The surface we are looking at belongs to an adenine methyltransferase from the Terrabacteria group. The binder covers the edge of a beta sheet, a largely hydrophobic face of that sheet, and the loops beside it.

Here is the target: MGGHRVFCNPPYGREIGKWVEKAFRTNEDHGNLVVMLLPARTDTKWFHDYIYHKAEIRFIRGRLKFGDSKNSAPFPSMVVVYGQKGN

And here is our starting minibinder, 76 residues long: EDDILIFIGFPFFSKNGKDDSSSDYILILEVDEKGKIKYLKVEYDGKEVPFEKSKAIEFYKMFKDYIFEILFFLLN

A model of the two together, with the target as the first chain:
Amino acid sequence: MGGHRVFCNPPYGREIGKWVEKAFRTNEDHGNLVVMLLPARTDTKWFHDYIYHKAEIRFIRGRLKFGDSKNSAPFPSMVVVYGQKGN
Amino acid sequence: EDDILIFIGFPFFSKNGKDDSSSDYILILEVDEKGKIKYLKVEYDGKEVPFEKSKAIEFYKMFKDYIFEILFFLLN
Repeated sequence: MGGHRVFCNPPYGREIGKWVEKAFRTNEDHGNLVVMLLPARTDTKWFHDYIYHKAEIRFIRGRLKFGDSKNSAPFPSMVVVYGQKGN
Repeated sequence: EDDILIFIGFPFFSKNGKDDSSSDYILILEVDEKGKIKYLKVEYDGKEVPFEKSKAIEFYKMFKDYIFEILFFLLN
């Protein structure tokens, strides 16, 4: 993961917080750009531990669609950006 | 240095975890700046597993344009 720009749309389950922590740690350790696509669940521990006041957030207006219409997301989404760091 | 590492969770053959939805399958790709695949694999529970390459590529193509739109428009 280090040395690359990273895009991550993790599995949306009980383990999502581990993916968010890994993204945060990767940016902290390597300074590389890490972008996540996540459900906009601002009440979670992982949001407050790794995103709030730690990443840029862009909330997605409307619902995302991937492929055909049956893959529409029924929930709001946010783009979370851990920005590339200079030295 | 223009290469992008992409992680996409998917319920490819994810069964039996519907309410717990543990992160069972993840598609991992290294692509160039134009989205051409240089490397791909699938992991389940952190371990590389066999997969049908054509189906994984089809799945990536569903997301490709959106991923690059995010990377270029929201971050530049």

Nothing here is measured in a lab: the structures are predicted, and each effect is judged by the prediction model's interface score.

At the outset, the binder's first strand pairs with the sheet edge, its L5, F7 and G9 making backbone hydrogen bonds to target R5, F7 and N9. The binder's helix lies across target F7, L33, V35, L37, L64, F66 and V79. Each design makes substitutions in the best binder so far, which we call the incumbent.

## Design 1: I4S and L74Q

With I4S and L74Q, the design ranks far worse than the start. Strand residue I4 had rested against target R5, while helix residue L74 grazed target R58 and V79. The model now cannot place the binder reliably, so we have no new contacts to read. Lost hydrophobicity at either position could be responsible.

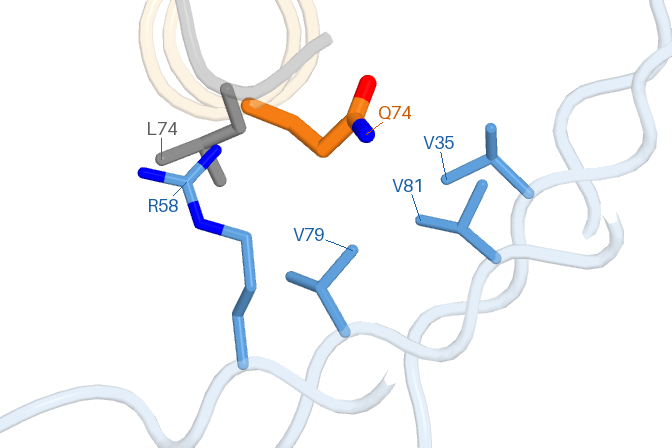
L74Q, with the old side chain gray, the new one orange, and target V35, R58, V79 and V81 blue. Dashes in these pictures mark polar contacts in a single prediction; some don't hold up in repeat predictions, and the text doesn't count them.

## Design 2: G9S and D20S

G9S with D20S scores level with the incumbent. The strand serine keeps glycine's backbone bond to target N9 and adds contact with P11. In the binder's loop, D20S gives up a salt bridge to target R14, which therefore looks dispensable.

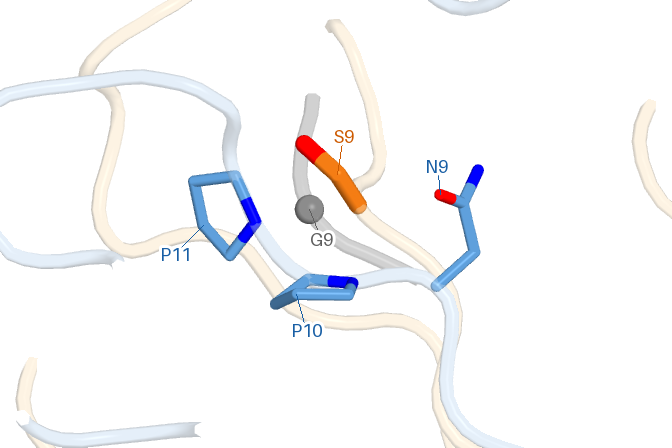
G9S beside target N9, P10 and P11.

## Design 3: I8V and S23A

Next come I8V and S23A, and the rank hardly moves. Strand position 8 only brushes target N9 with either side chain, and loop position 23 loses its faint contact with target P11 and E15. There seems little to lose here.

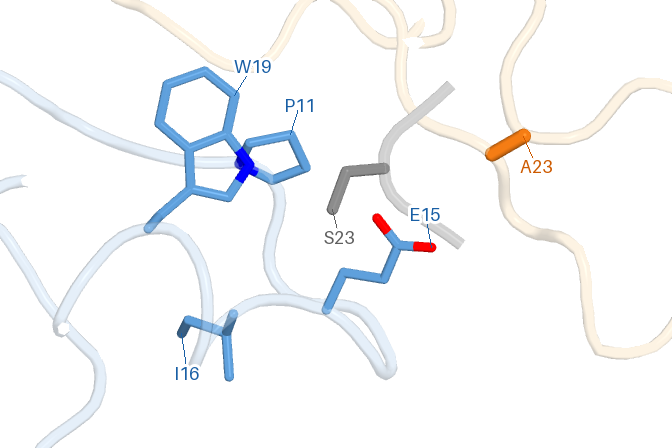
S23A with target P11, E15, I16 and W19.

## Design 4: F7Y and D20K

Pairing F7Y with D20K brings no real predicted change. Tyrosine preserves the strand pairing and the ring's contacts with target V6, C8 and W19, and also reaches M1. The salt bridge to target R14 goes, as does binder E30's hydrogen bond to target H4.

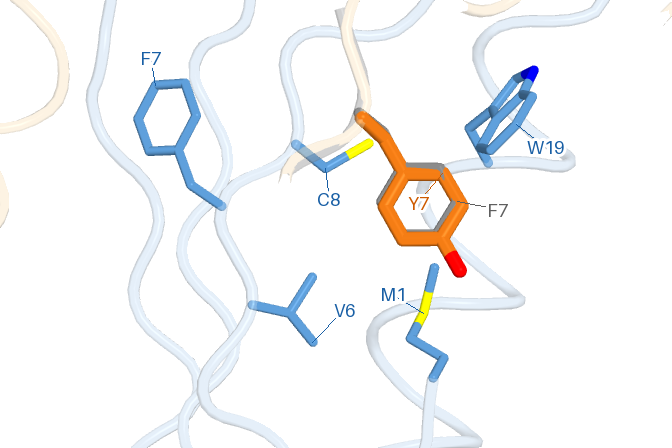
F7Y among target M1, V6, C8 and W19.

## Design 5: E1A and D3E

At the binder's N terminus, E1A and D3E leave the score much as it was. Both positions skim the target around G3 to R5, before and after, with no firm interaction.

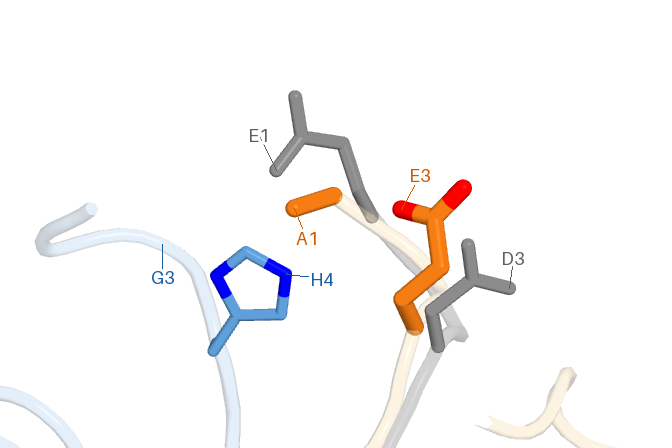
E1A and D3E near target G3 and H4.

## Design 6: F7R and Y25K

F7R and Y25K make the design less likely to bind, by the model. Arginine keeps the backbone bonds but loses the packing against target V6 and W19, and brings its positive charge near target K22. The binder shifts, and its I70 leaves target F7. Position 25, on the second strand, grazes target P11 either way, so the missing ring is a plausible cause, though untested alone.

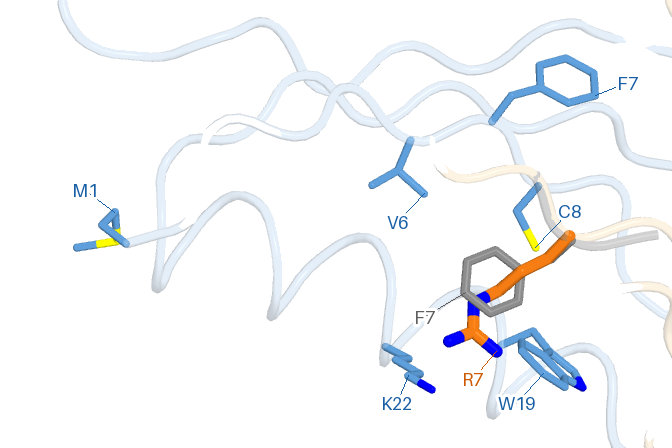
F7R with target V6, C8, W19 and K22.

## Design 7: D2N and F63Y

D2N plus F63Y roughly ties with the incumbent. Asparagine retains the loop's backbone hydrogen bond to target R5. On the helix, tyrosine stays against target F66 and adds a hydrogen bond to N9, perhaps only repaying the cost of taking polar groups out of water.

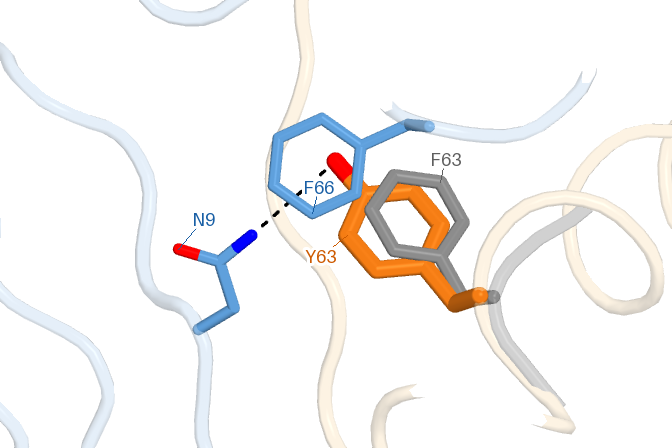
F63Y beside target N9 and F66.

## Design 8: I4V and L75F

Combining I4V and L75F is neutral by the score, so the starting sequence remains our incumbent. Valine meets target R5 as isoleucine did. At the helix end, phenylalanine keeps leucine's contact with target L33 and extends to R5.

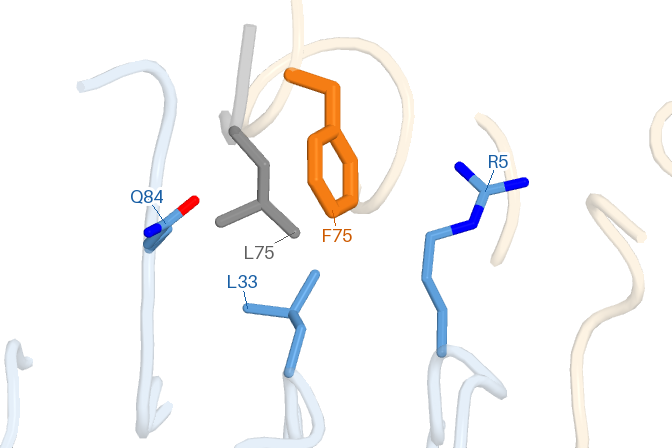
L75F near target R5, L33 and Q84, with the old binder laid onto the new pose.

## Design 9: F73W and L74V

F73W with L74V ranks better and becomes the incumbent. On the helix, F73 had no consistent partner, and L74 only grazed the target. Now tryptophan lies against target R58 and V79, valine nestles against V35 and V81, and both make backbone hydrogen bonds to R58. Binder L71 also gains target F7, while D2 loses its backbone bond to target R5.

The broad ring and compact valine may seat the helix more closely on the sheet, but we cannot divide the credit.

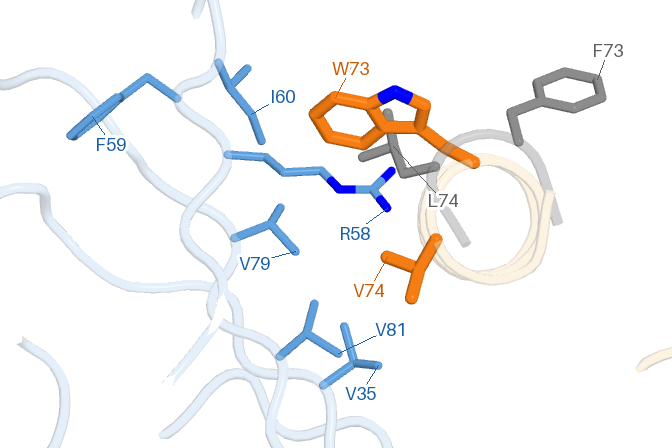
F73W and L74V with target V35, R58, I60, V79 and V81.

## Design 10: F12K and I67M

Adding F12K and I67M leaves the rank essentially unchanged. Loop position 12 has no lasting target contact in either form, and methionine takes over isoleucine's place against target F7. Elsewhere, binder F63 picks up that same ring as I6 lets go of it.

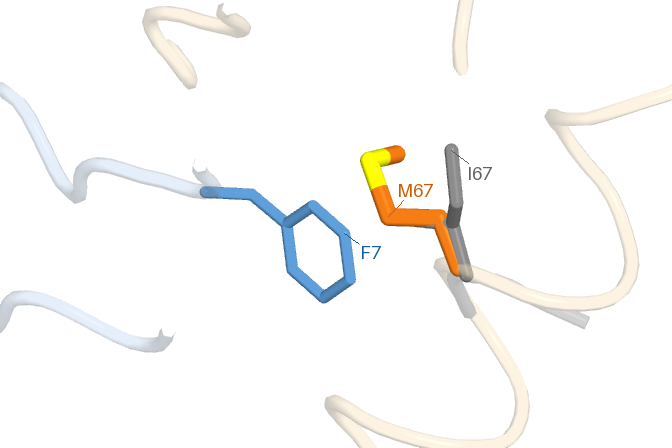
I67M beside target F7.

## Design 11: I4V and Y66L

I4V and Y66L give a predicted gain, and both join W73 and V74 in the incumbent. Valine touches target R5 more lightly than isoleucine did, while leucine keeps tyrosine's contact with target L64. Binder M62 gains packing against target F66 and a backbone bond to G67, and binder E30 settles against target H4.

Perhaps the smaller leucine lets the helix fit the target's loop better. I4V also appeared in the neutral design 8, but in different company, so neither substitution is isolated.

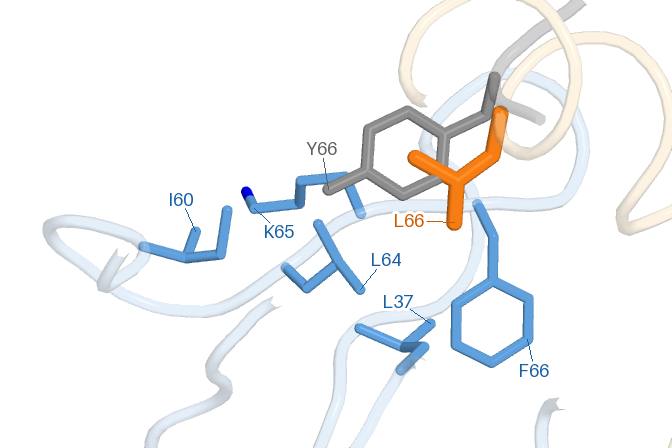
Y66L among target L37, I60, L64, K65 and F66.

## Design 12: F7Y and E30L

With F7Y and E30L, the design scores about the same as the incumbent. Tyrosine keeps the aromatic contacts and hydrogen-bonds to the backbone of target M1. On the second strand, leucine still leans on target H4 but cannot make glutamate's hydrogen bond. Binder D3 and L75 lose contacts with target R5, so the changes may cancel.

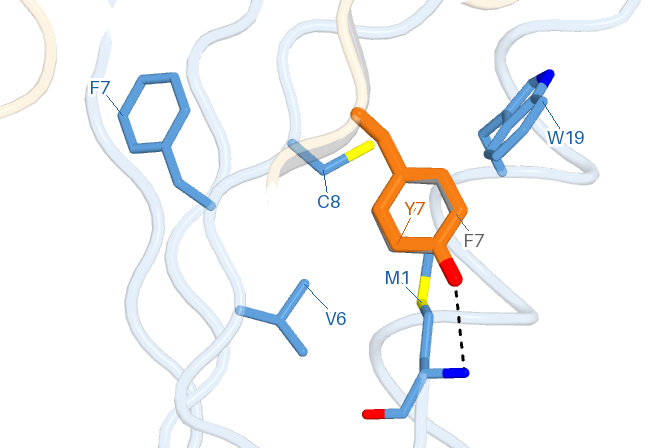
F7Y with target M1, V6, C8 and W19.

## Design 13: I26V and M62S

I26V and M62S produce neither a predicted gain nor a loss. On the second strand, valine covers target P11 and W19 as isoleucine did. Serine sits against target G67 and D68, giving up methionine's F66 contact and backbone bond to G67. That cautions us against explaining design 11 by those contacts alone.

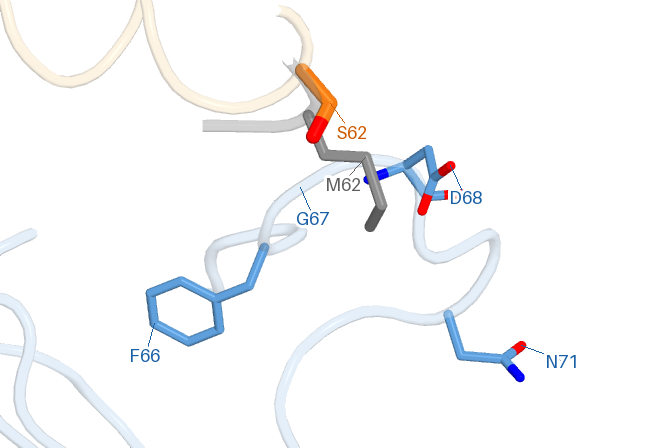
M62S near target F66, G67, D68 and N71.

## Design 14: L66H and V74H

Two histidines on the helix, L66H and V74H, score far below the incumbent. H66 leaves target L64 for F66 and a hydrogen bond to the K65 backbone. H74 touches target L33 and V81 but loses V35 and the backbone bond to R58, and binder L71 comes off target F7. Polar rings seem a poor match for one or both of these hydrophobic sites.

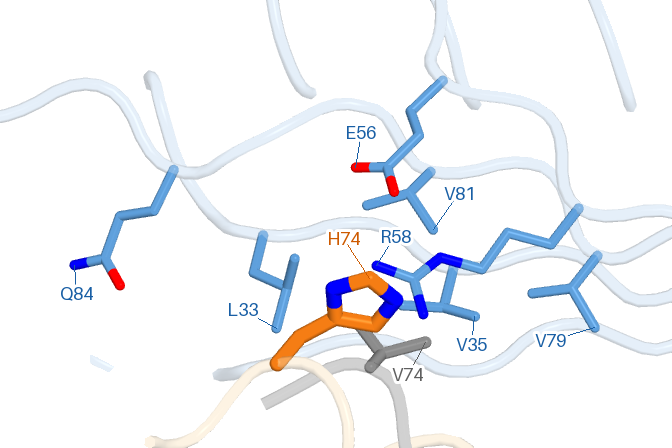
V74H among target L33, V35, R58 and V81.

## Design 15: F7Y and I26V

Together, F7Y and I26V rank alongside the incumbent. Tyrosine reproduces phenylalanine's contacts, while valine loses target P11 but keeps W19. Both still cover that tryptophan, which may be why the pair is tolerated.

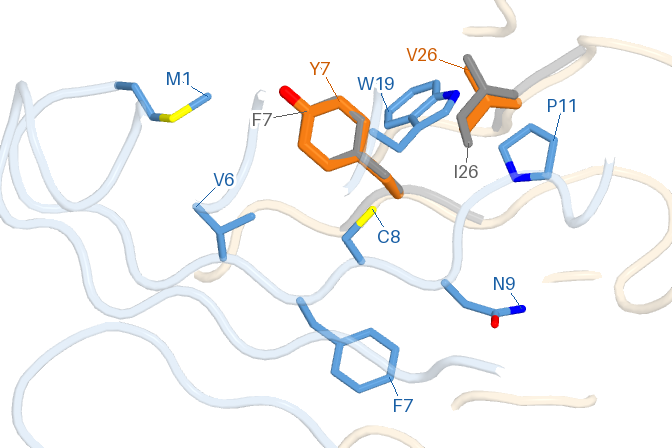
F7Y and I26V with target V6, C8, P11 and W19.

## Design 16: I8L and S23P

The score holds about steady with I8L and S23P. Leucine, like isoleucine, meets the target only glancingly. Proline drops serine's light touch on target P11, and neighboring binder D24 moves against it instead.

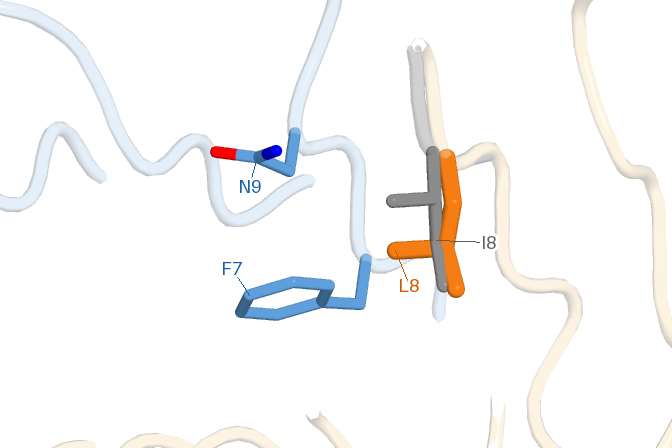
I8L near target F7 and N9.

## Design 17: L71M and V74K

L71M with V74K is far inferior by the score. Methionine preserves leucine's contacts with target F7 and V35. Lysine forms a salt bridge with target E56, but sits near positively charged R58 and loses valine's contact with V35. Binder positions 73 and 74 both lose their backbone bonds to R58. The contacts suggest lysine is the trouble, despite its salt bridge, though it is not tested alone.

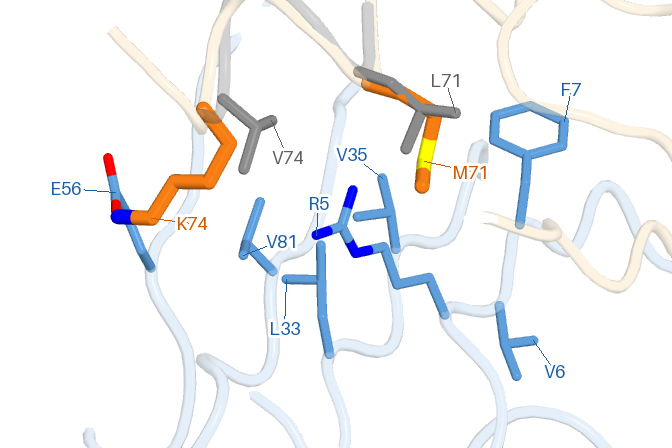
L71M and V74K with target F7, V35, E56 and V81.

## Design 18: D2N and I26V

D2N and I26V leave the design about as likely to bind, by the model, and the incumbent stays. Neutral asparagine loses aspartate's salt bridge to target R5, while valine maintains the packing against target P11 and W19. This charge pair, too, appears expendable.

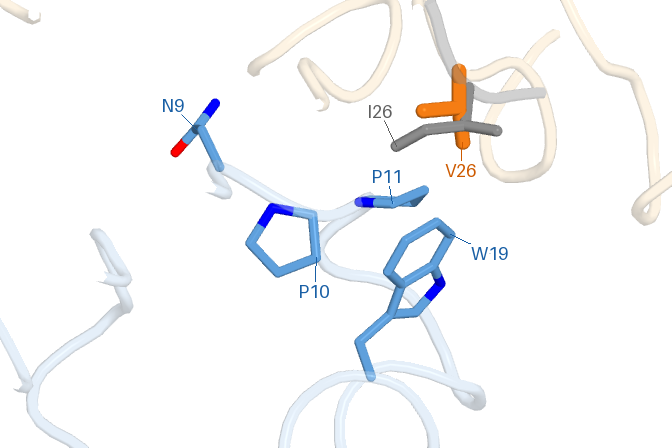
I26V beside target N9, P10, P11 and W19.

## What this target wants

The best overall is design 11, carrying I4V, Y66L, F73W and L74V. It ranks far better than the start, and its interface is predicted with confidence.

Here is its sequence: EDDVLIFIGFPFFSKNGKDDSSSDYILILEVDEKGKIKYLKVEYDGKEVPFEKSKAIEFYKMFKDLIFEILFWVLN

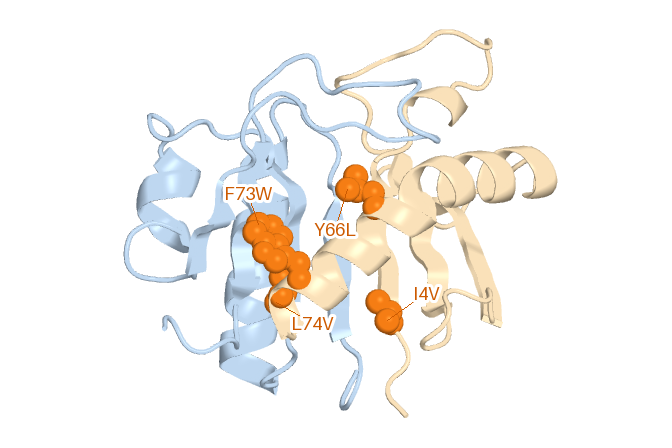
The final complex, with the target pale blue, the binder pale orange and the substituted side chains as orange spheres.

The predictions favor a strand that extends the target's sheet, with binder positions 3, 5, 7 and 9 bonding to the backbone of target R5, F7 and N9. Binder position 7 suits an aromatic ring, phenylalanine or tyrosine, joined over target W19 by isoleucine or valine at 26.

They also favor a hydrophobic helix face. That means leucine at 66 against target L64, nonpolar side chains at 67, 70 and 71 around target F7, tryptophan at 73 over target R58, I60 and V79, and a compact valine at 74 against target V35 and V81.

Above all, the predictions argue against polar or charged residues at binder position 74: the designs with glutamine, histidine or lysine there all rank far worse, although each carries a second substitution. Arginine at 7, serine at 4 and histidine at 66 also appear only in predicted losses. Peripheral salt bridges and extra side-chain hydrogen bonds come and go with little effect, so the model appears to care most about strand pairing and close hydrophobic fit.